# Mutating an antibody Fv against an Spx/MgsR family regulator

The target is a bacterial transcriptional regulator of the Spx/MgsR family.

Target sequence: MKVYGIKNCDTVKKALKFLEENKIDYTFVDYKKTPPTKSDIARWKKEFGELPVNKRGPTFRKIKDAFEAASAAEKVQLLIDNTSAIKRPLVEVDGKAILLGFDASEWSAKL

Starting Fv, numbered sequentially along each chain: VH: EVQLVESGAEVKKPGASVKVSCKASGYTFTDYFMHWVRQAPGQRLEWMGWISLLIGRTKYSQKFQDRVTITRDTSASTAYMELSSLRSEDTAIYYCARMIFKKSSKNPDLIFFILDYWGQGTLVTVSS VL: QSALTQPASVSGSPGQSITISCTGTSSDVRLIDHVSWFQQHPGKAPKLMLYDVSKRPSGVSSRFSGSKSGNTASLTISGLQAEDEADYYCSSVDPNKNYVFGGGTKLTVL

Computed backbone of the complex, before any changes:
């Protein structure tokens, strides 16, 4: 199980604590150290039905006009260049994205 | 459309083990948990444990934790329950049941856990 | 012992209403806040009748209703019919993710 996010994000910290308290093994992938590839974002878009964008954060507000005017390919590159605008945590199991954002009840229901 | 089909009835001697299977169809097998529940003749329903079909994590009832093992084969969409060191008191019908969740329409942050579909039950008879 | 207590039996006549209670036995754990109810006919798997105290799944008759007050949840069957004769179980999930069943109530239709 892979958990993608930003190490110092409060929501990510809550999610990792949930996994550890429930003795669920995971590998953490830090967006800031290992930005997602175009292939990763394409896979996530396909599995969630939309780009995993954190529209409520300050990073997205800075890129909002450029993002809304961008082509599909340019939107992907904007997320790669601005990884704090990517929704987190994102969970993959066996190469499939299954959870986006932390909700203790939903994570308890699925994990 | 959703179906849970359990393996056939079994007759076992005391001290043996039994492994009951539950094959799921009509939905994505790994989306939810599977529970195992038994019922001895004339007795109440007893919860035995659950498995996260996605990651294989289990939780067992304290009563059964030393003798029960719940597993799955995701490629076959099948869950298994194995009960070891059988006694005559283990004579019962063994059910698998799917646990889903639903969000409240009035408050989407509320989630309800529901055993919505059950297998037909597997009779296990333990006699000498 | 079960953390959810039900009467062993109840009875009623066709056309009447009956109520089956399910009482939590721990004051610090509100198990009845999200109780489910199951109907079980002899030789059959349990069938979900209500969840979250009062919600009916698709296909369940409106004659089946649920409520709670204090630490007691209730299943009410109105317009009692012969086919309602069955065992009824309440259930819940505790804070440790254990699934809990009540002891069951045998409903006899006279």
């Amino acid at each position: 199980m892979k958990v993608y996010g930003i190490k110092n994000c409060d929501t990510v910290k809550k999610a990792l604590k949930f996994l550890e308290e429930n003795k669920i093994d995971y590998t953490f992938v830090d967006y800031k150290k290992t930005p997602p590839t175009k292939s990763d974002i394409a896979r996530w878009k396909k599995e969630f039905g939309e780009l995993p964008v954190n529209k409520r954060g300050p990073t997205f507000r800075k890129i909002k006009d450029a993002f809304e005017a961008a082509s599909a390919a340019e939107k992907v590159q904007l997320l790669i260049d601005n990884t704090s605008a990517i929704k987190r945590p994102l969970v993959e199991v066996d190469g499939k994205a299954i959870l986006l954002g932390f909700d203790a009840s939903e994570w308890s229901a699925k994990l | 459309e959703v179906q849970l089909v359990e393996s056939g009835a079994e007759v076992k001697k005391p001290g043996a083990s039994v492994k009951v299977s539950c094959k799921a169809s009509g939905y994505t097998f790994t989306d939810y948990f599977m529970h195992w529940v038994r019922q001895a003749p004339g007795q109440r329903l007893e919860w035995m444990g659950w498995i996260s079909l996605l990651i294989g994590r289990t939780k067992y009832s304290q009563k059964f934790q030393d003798r029960v093992t719940i597993t799955r084969d995701t490629s076959a969409s099948t869950a298994y329950m194995e009960l070891s060191s059988l006694r005559s008191e283990d004579t019962a019908i063994y059910y698998c049941a799917r646990m889903i969740f639903k969000k409240s329409s009035k408050n989407p942050d509320l989630i309800f856990f529901i055993l919505d579909y059950w297998g037909q039950g597997t009779l296990v008879t333990v006699s000498s | 012992q079960s953390a959810l207590t039900q009467p062993a039996s109840v009875s009623g006549s066709p056309g009447q209403s009956i109520t089956i209670s399910c009482t939590g036995t721990s004051s610090d754990v509100r198990l009845i806040d999200h109780v489910s109810w199951f109907q079980q006919h002899p030789g059959k798997a349990p069938k979900l009748m209500l969840y979250d105290v009062s919600k009916r799944p698709s296909g369940v008759s409106s004659r089946f209703s649920g409520s709670k007050s204090g630490n007691t949840a209730s299943l009410t069957i109105s317009g009692l019919q012969a086919e309602d004769e069955a065992d009824y179980y309440c259930s819940s999930v505790d804070p440790n993710k254990n699934y809990v069943f009540g002891g069951g109530t045998k409903l006899t239709v006279l």

All structures here were computed, and every effect comes from comparing predicted interfaces, with nothing measured.

## Step 1: VH R57F

In the starting design, our first incumbent, VH Arg57 of CDR-H2 lay against target Ile24 and hydrogen-bonded to the backbone of target Leu111. After R57F, the binder was predicted to bind far more loosely, and the incumbent stayed.

The mutant could not be placed reliably on the target. Phenylalanine has no side-chain donor, so loss of the hydrogen bond is a plausible cause.

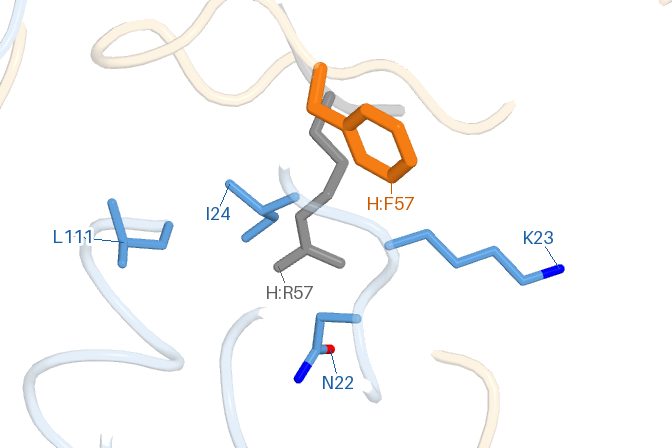
VH R57F near target Asn22, Ile24 and Leu111, with the old side chain gray, the new one orange and target residues blue. Dashes in these pictures mark polar contacts in a single prediction; the discussion ignores those that don't recur across predictions.

## Step 2: VH L54K

VH Leu54, also in CDR-H2, rested on Val93 in a target strand. Our model suggested that L54K severely hindered recognition of the target, so leucine remained.

Again no trustworthy complex emerged. Burying a charge beside a hydrocarbon side chain is costly, which may explain the result.

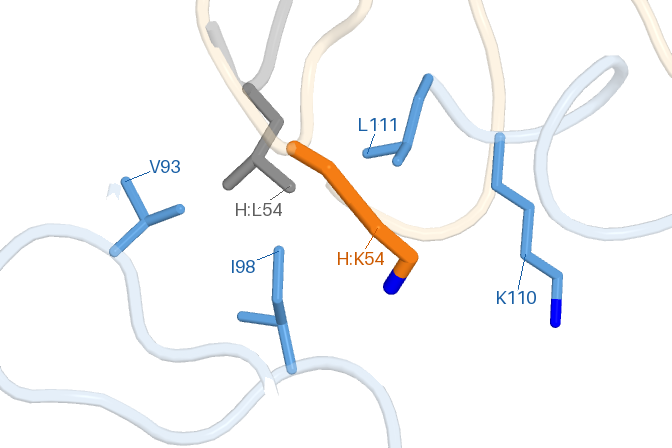
VH L54K near target Val93, Ile98, Lys110 and Leu111.

## Step 3: VH L54I

L54I replaced the same leucine, the neighbor of target Val93, with its isomer. The computed call was that binding went up, and this design became the incumbent.

VH Ile54 kept Val93 and also reached target Ile98. Isoleucine is similarly hydrophobic but branches closer to the backbone, a shape that probably suited these strand residues better.

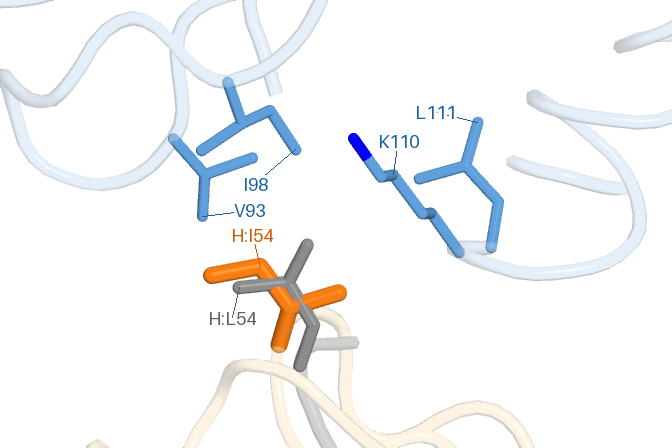
VH L54I near target Val93, Ile98, Lys110 and Leu111.

## Step 4: VH S52N

VH Ser52 in CDR-H2 only grazed Lys110 and Leu111, at the end of the target sequence. After S52N, the binder was expected to bind more loosely, and the mutation was dropped.

Asn52 hydrogen-bonded to the backbone of both residues, and VH Asp31 gained a salt bridge with target Lys96. However, VH Phe33 lost its hold on target Ala109 and Leu111. The new polar contacts apparently did not repay the lost packing.

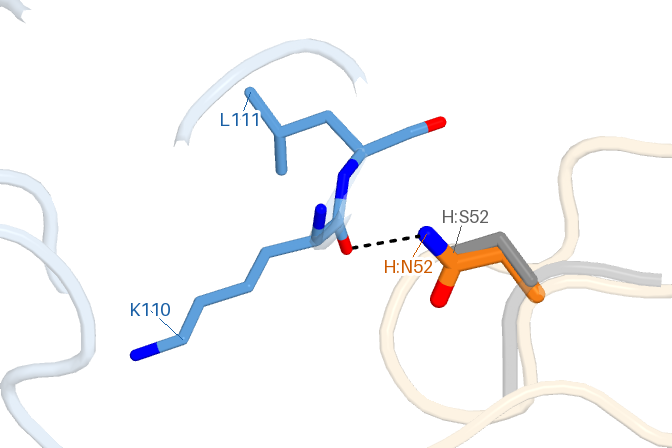
VH S52N near target Lys110 and Leu111.

## Step 5: VH F33Y+R57S+F101Y

VH Phe33 in CDR-H1 covered target Ala109, Lys110 and Leu111, while VH Phe101 in CDR-H3 shared Ala109 and Lys110. VH Arg57 held target Ile24 and the Leu111 backbone. Our model suggested that F33Y+R57S+F101Y greatly hindered recognition, and none was kept.

The complex could not be modelled with confidence. Serine lacks arginine's reach, and each tyrosine adds a hydroxyl that needs a partner, but the blame cannot be assigned to any one mutation.

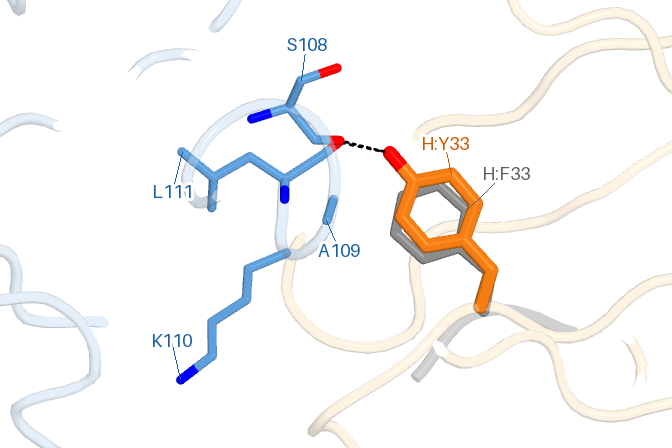
VH F33Y near target Ser108, Ala109, Lys110 and Leu111.

## Step 6: VH S52N+K103R+I111V

VH Ser52 skimmed target Lys110 and Leu111. In CDR-H3, VH Lys103 formed a salt bridge with target Asp103, and VH Ile111 lay on the target helix at Ser105 and Ala109. For S52N+K103R+I111V, the predicted call was binding down, leaving the incumbent unchanged.

Arg103 preserved the salt bridge, Asn52 bonded to the Lys110 backbone, and VH Asp31 again paired with target Lys96. The shorter Val111 no longer reached Ala109. VH Phe33 also lost target Leu111, and VH Ile55 lost target Ile24. Thinner packing may have been responsible, and S52N had already fared worse alone.

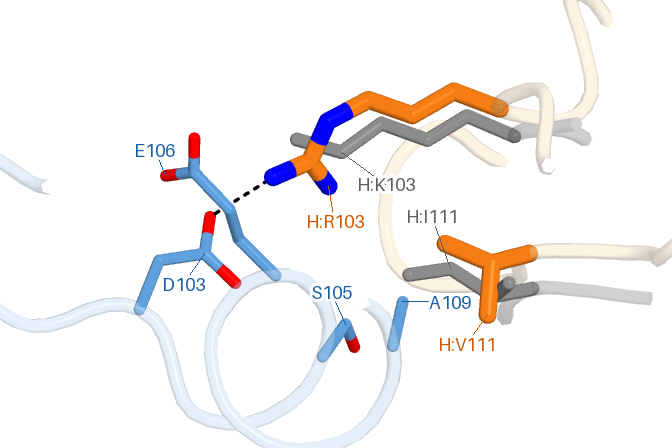
VH I111V and K103R near target Asp103, Ser105, Glu106 and Ala109.

## Step 7: VH R57K

R57K kept the positive charge of the arginine that contacted target Ile24 and the Leu111 backbone. After this mutation, the modelled binder bound more loosely, so arginine stayed.

VH Lys57 made neither contact and merely brushed target Asn22, although the salt bridge from VH Asp31 to target Lys96 appeared again. Charge alone seemed insufficient. The position probably needs arginine's length and its flat, donor-rich guanidinium group, which phenylalanine also lacked.

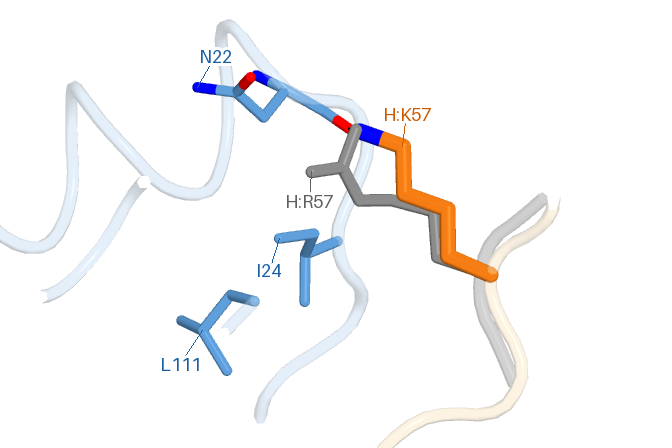
VH R57K near target Asn22, Ile24 and Leu111.

## Step 8: VL K97T

VL Lys97 in CDR-L3 hydrogen-bonded to the backbone of Ser108 in the target helix. Our model suggested that K97T hindered recognition, and it was discarded.

Thr97 had no persistent contact with the target. Threonine can donate a hydrogen bond, but it was presumably too short to span this gap.

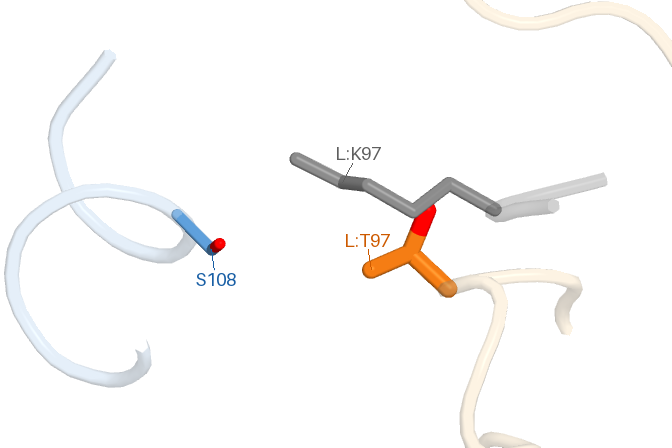
VL K97T near target Ser108.

## Step 9: VH K103R+F113Y with VL N98R

VH Lys103 paired with target Asp103, VH Phe113 in CDR-H3 sat against target Ala109, and VL Asn98 in CDR-L3 had no lasting target contact. The computed call for the three mutations was binding up, and all entered the incumbent.

Arg103 kept the salt bridge, Tyr113 kept Ala109, and Arg98 remained unengaged. Next door, VL Lys97 gained a hydrogen bond to the side chain of target Ser108. That bond may have helped, but no mutation was tested alone, so the credit belongs to the set.

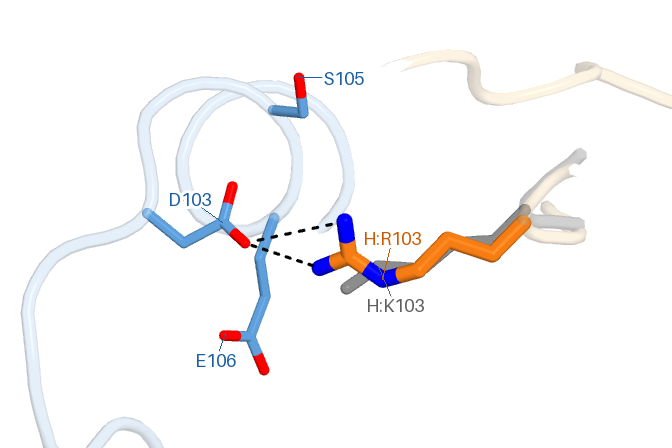
VH K103R near target Asp103, Ser105 and Glu106.

## Step 10: VH S52T

S52T added a methyl group to the serine that lightly touched target Lys110 and Leu111. After S52T, the binder was predicted to bind much more loosely, and serine was retained.

VH Thr52 now pressed against Leu111, while VH Phe33 lost that contact, as it had with asparagine. A larger residue here seems to crowd the ring away from its partner.

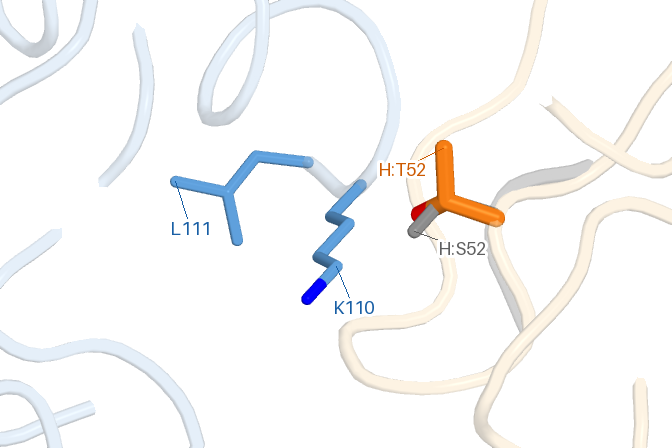
VH S52T near target Lys110 and Leu111.

## Step 11: VH I55F

VH Ile55 in CDR-H2 nestled against target Ile24 and Leu111. Our model suggested that I55F strongly hindered recognition, so the incumbent stood.

No dependable binding arrangement was found. Both side chains are hydrophobic, so the likely problem was shape: a broad, rigid ring may not fit where isoleucine did.

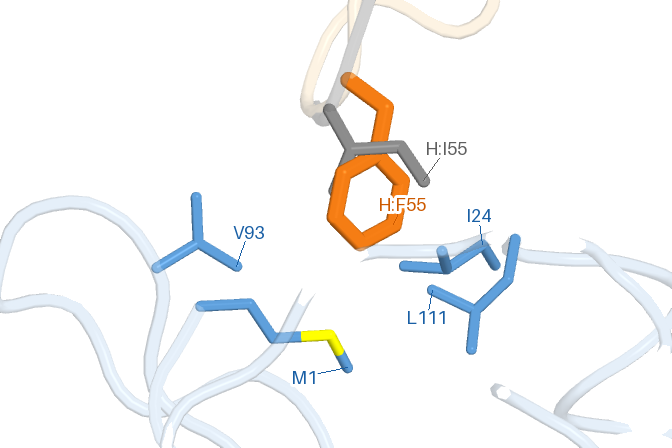
VH I55F near target Met1, Ile24, Val93 and Leu111.

## Step 12: VH I54K

In the current incumbent, VH Ile54 contacted target Val93. The predicted call for I54K was binding sharply down, and isoleucine stayed.

Lys54 lay against target Ile98 instead of Val93, and VH Ile111 lost target Ala109. Lysine had now fared badly here in two backgrounds, supporting the inference that this patch prefers an uncharged aliphatic residue.

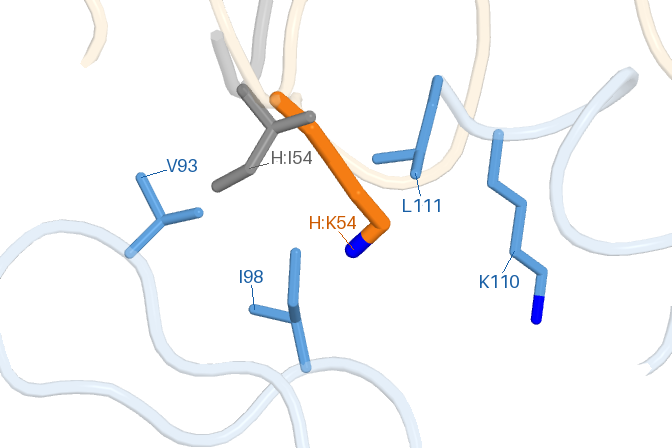
VH I54K near target Val93, Ile98, Lys110 and Leu111.

## Step 13: VH F101W

VH Phe101 lay against Ala109 and Lys110 at the end of the target helix. After F101W, the binder was expected to bind more tightly, and the mutant became the incumbent.

Trp101 touched the same residues, so new partners did not explain the gain. The larger indole may have covered more of the alanine and of the lysine's hydrocarbon stem.

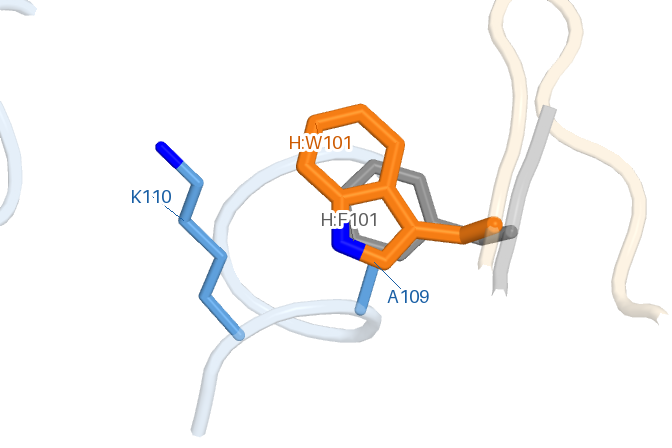
VH F101W near target Ala109 and Lys110.

## Step 14: VH S52N+I100V+S105R

VH Ser52 lay at the edge of target Lys110 and Leu111, while VH Ile100 and Ser105 in CDR-H3 made no stable target contact. Our model suggested that S52N+I100V+S105R hindered recognition, and the set was rejected.

Asn52 again bonded to the backbone of Lys110 and Leu111, and Val100 and Arg105 stayed unengaged. VH Ile54 gained target Ile98, but VH Ile55 lost target Ile24, VH Ile111 lost target Ala109, and VL Lys97 lost its bond to the target Ser108 side chain. This fitted the earlier results with S52N, though the other mutations may have contributed.

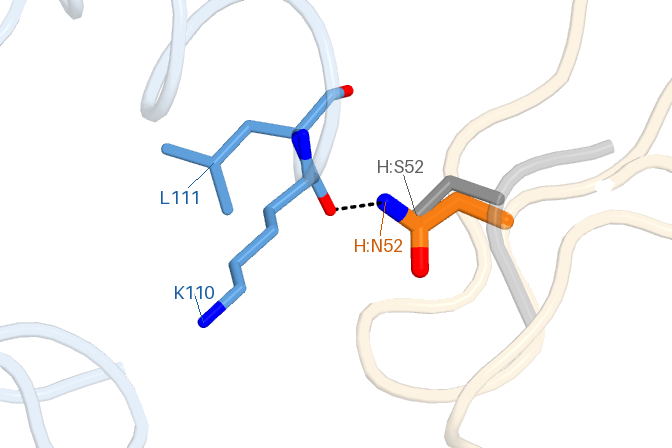
VH S52N near target Lys110 and Leu111.

## Step 15: VH F33R

The ring of VH Phe33 spanned target Ala109, Lys110 and Leu111. The computed call for F33R was binding far down, so phenylalanine remained.

Arg33 traded that packing for hydrogen bonds to the backbone of target Ser108 and Leu111. VL Lys97 lost its own bond to the Ser108 backbone, while VH Ile54 gained target Ile98. Arginine probably competed with the lysine while giving up valuable nonpolar contact.

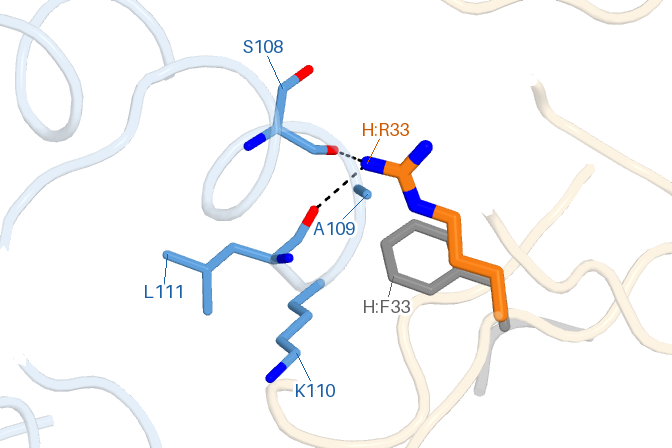
VH F33R near target Ser108, Ala109, Lys110 and Leu111.

## Step 16: VH L110V

VH Leu110 in CDR-H3 made no sustained contact with the target. After L110V, the binder was predicted to bind about as before, and the incumbent was kept.

Val110 did not engage the target either, which probably explains why the swap mattered little.

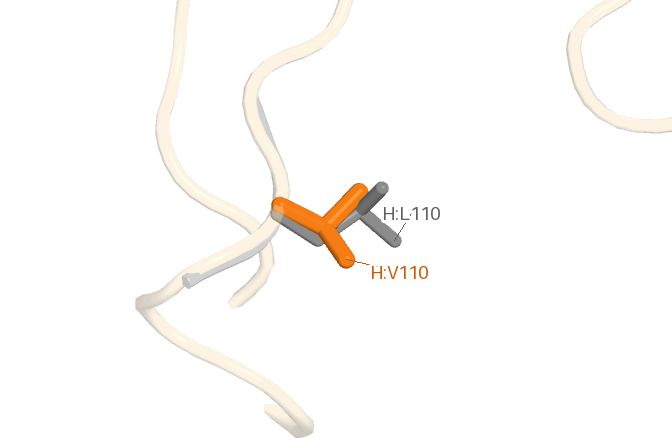
VH L110V, with no target residue close enough to be drawn.

## What the target wants from a binder

The best design came from step 13 and carried VH L54I+F101W+K103R+F113Y with VL N98R. Its modelled interface was confident, and its predicted binding was far better than that of the starting Fv.

Final sequence: VH: EVQLVESGAEVKKPGASVKVSCKASGYTFTDYFMHWVRQAPGQRLEWMGWISLIIGRTKYSQKFQDRVTITRDTSASTAYMELSSLRSEDTAIYYCARMIWKRSSKNPDLIFYILDYWGQGTLVTVSS VL: QSALTQPASVSGSPGQSITISCTGTSSDVRLIDHVSWFQQHPGKAPKLMLYDVSKRPSGVSSRFSGSKSGNTASLTISGLQAEDEADYYCSSVDPNKRYVFGGGTKLTVL

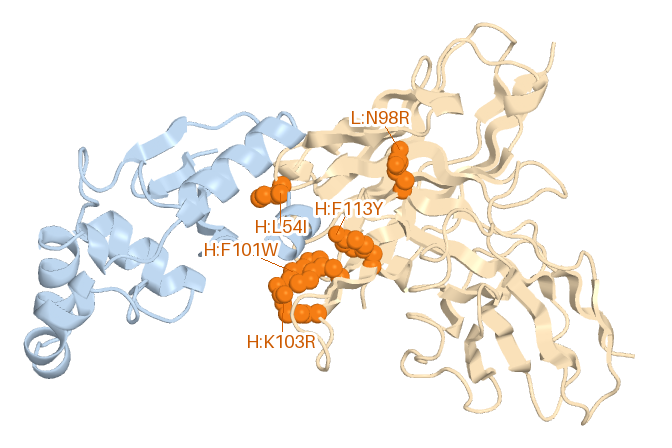
The final complex, with the target pale blue, the binder pale orange and side chains that differ from the start as orange spheres.

The predictions favored aromatic cover over target Ala109, Lys110 and Leu111, supplied by VH Phe33 and Trp101, with VH Tyr113 also on Ala109. VH Ile111 extended the packing along target Ser105, Glu106 and Ala109. The hydrophobic patch around target Ile24, Val93 and Leu111 suited branched aliphatic residues, namely VH Ile54 and Ile55.

Long basic side chains supplied polar anchors: VH Arg57 to the target Leu111 backbone, VH Arg103 to target Asp103, and VL Lys97 to target Ser108. The backbone of VH Asp109 also hydrogen-bonded to target Ser105.

The predictions argued against enlarging VH Ser52, placing a positive charge at VH 33 or 54, putting a ring at VH 55, and replacing VH Arg57 or shortening VL Lys97. They favored preserving the nonpolar packing, since designs that traded it for new hydrogen bonds fared worse.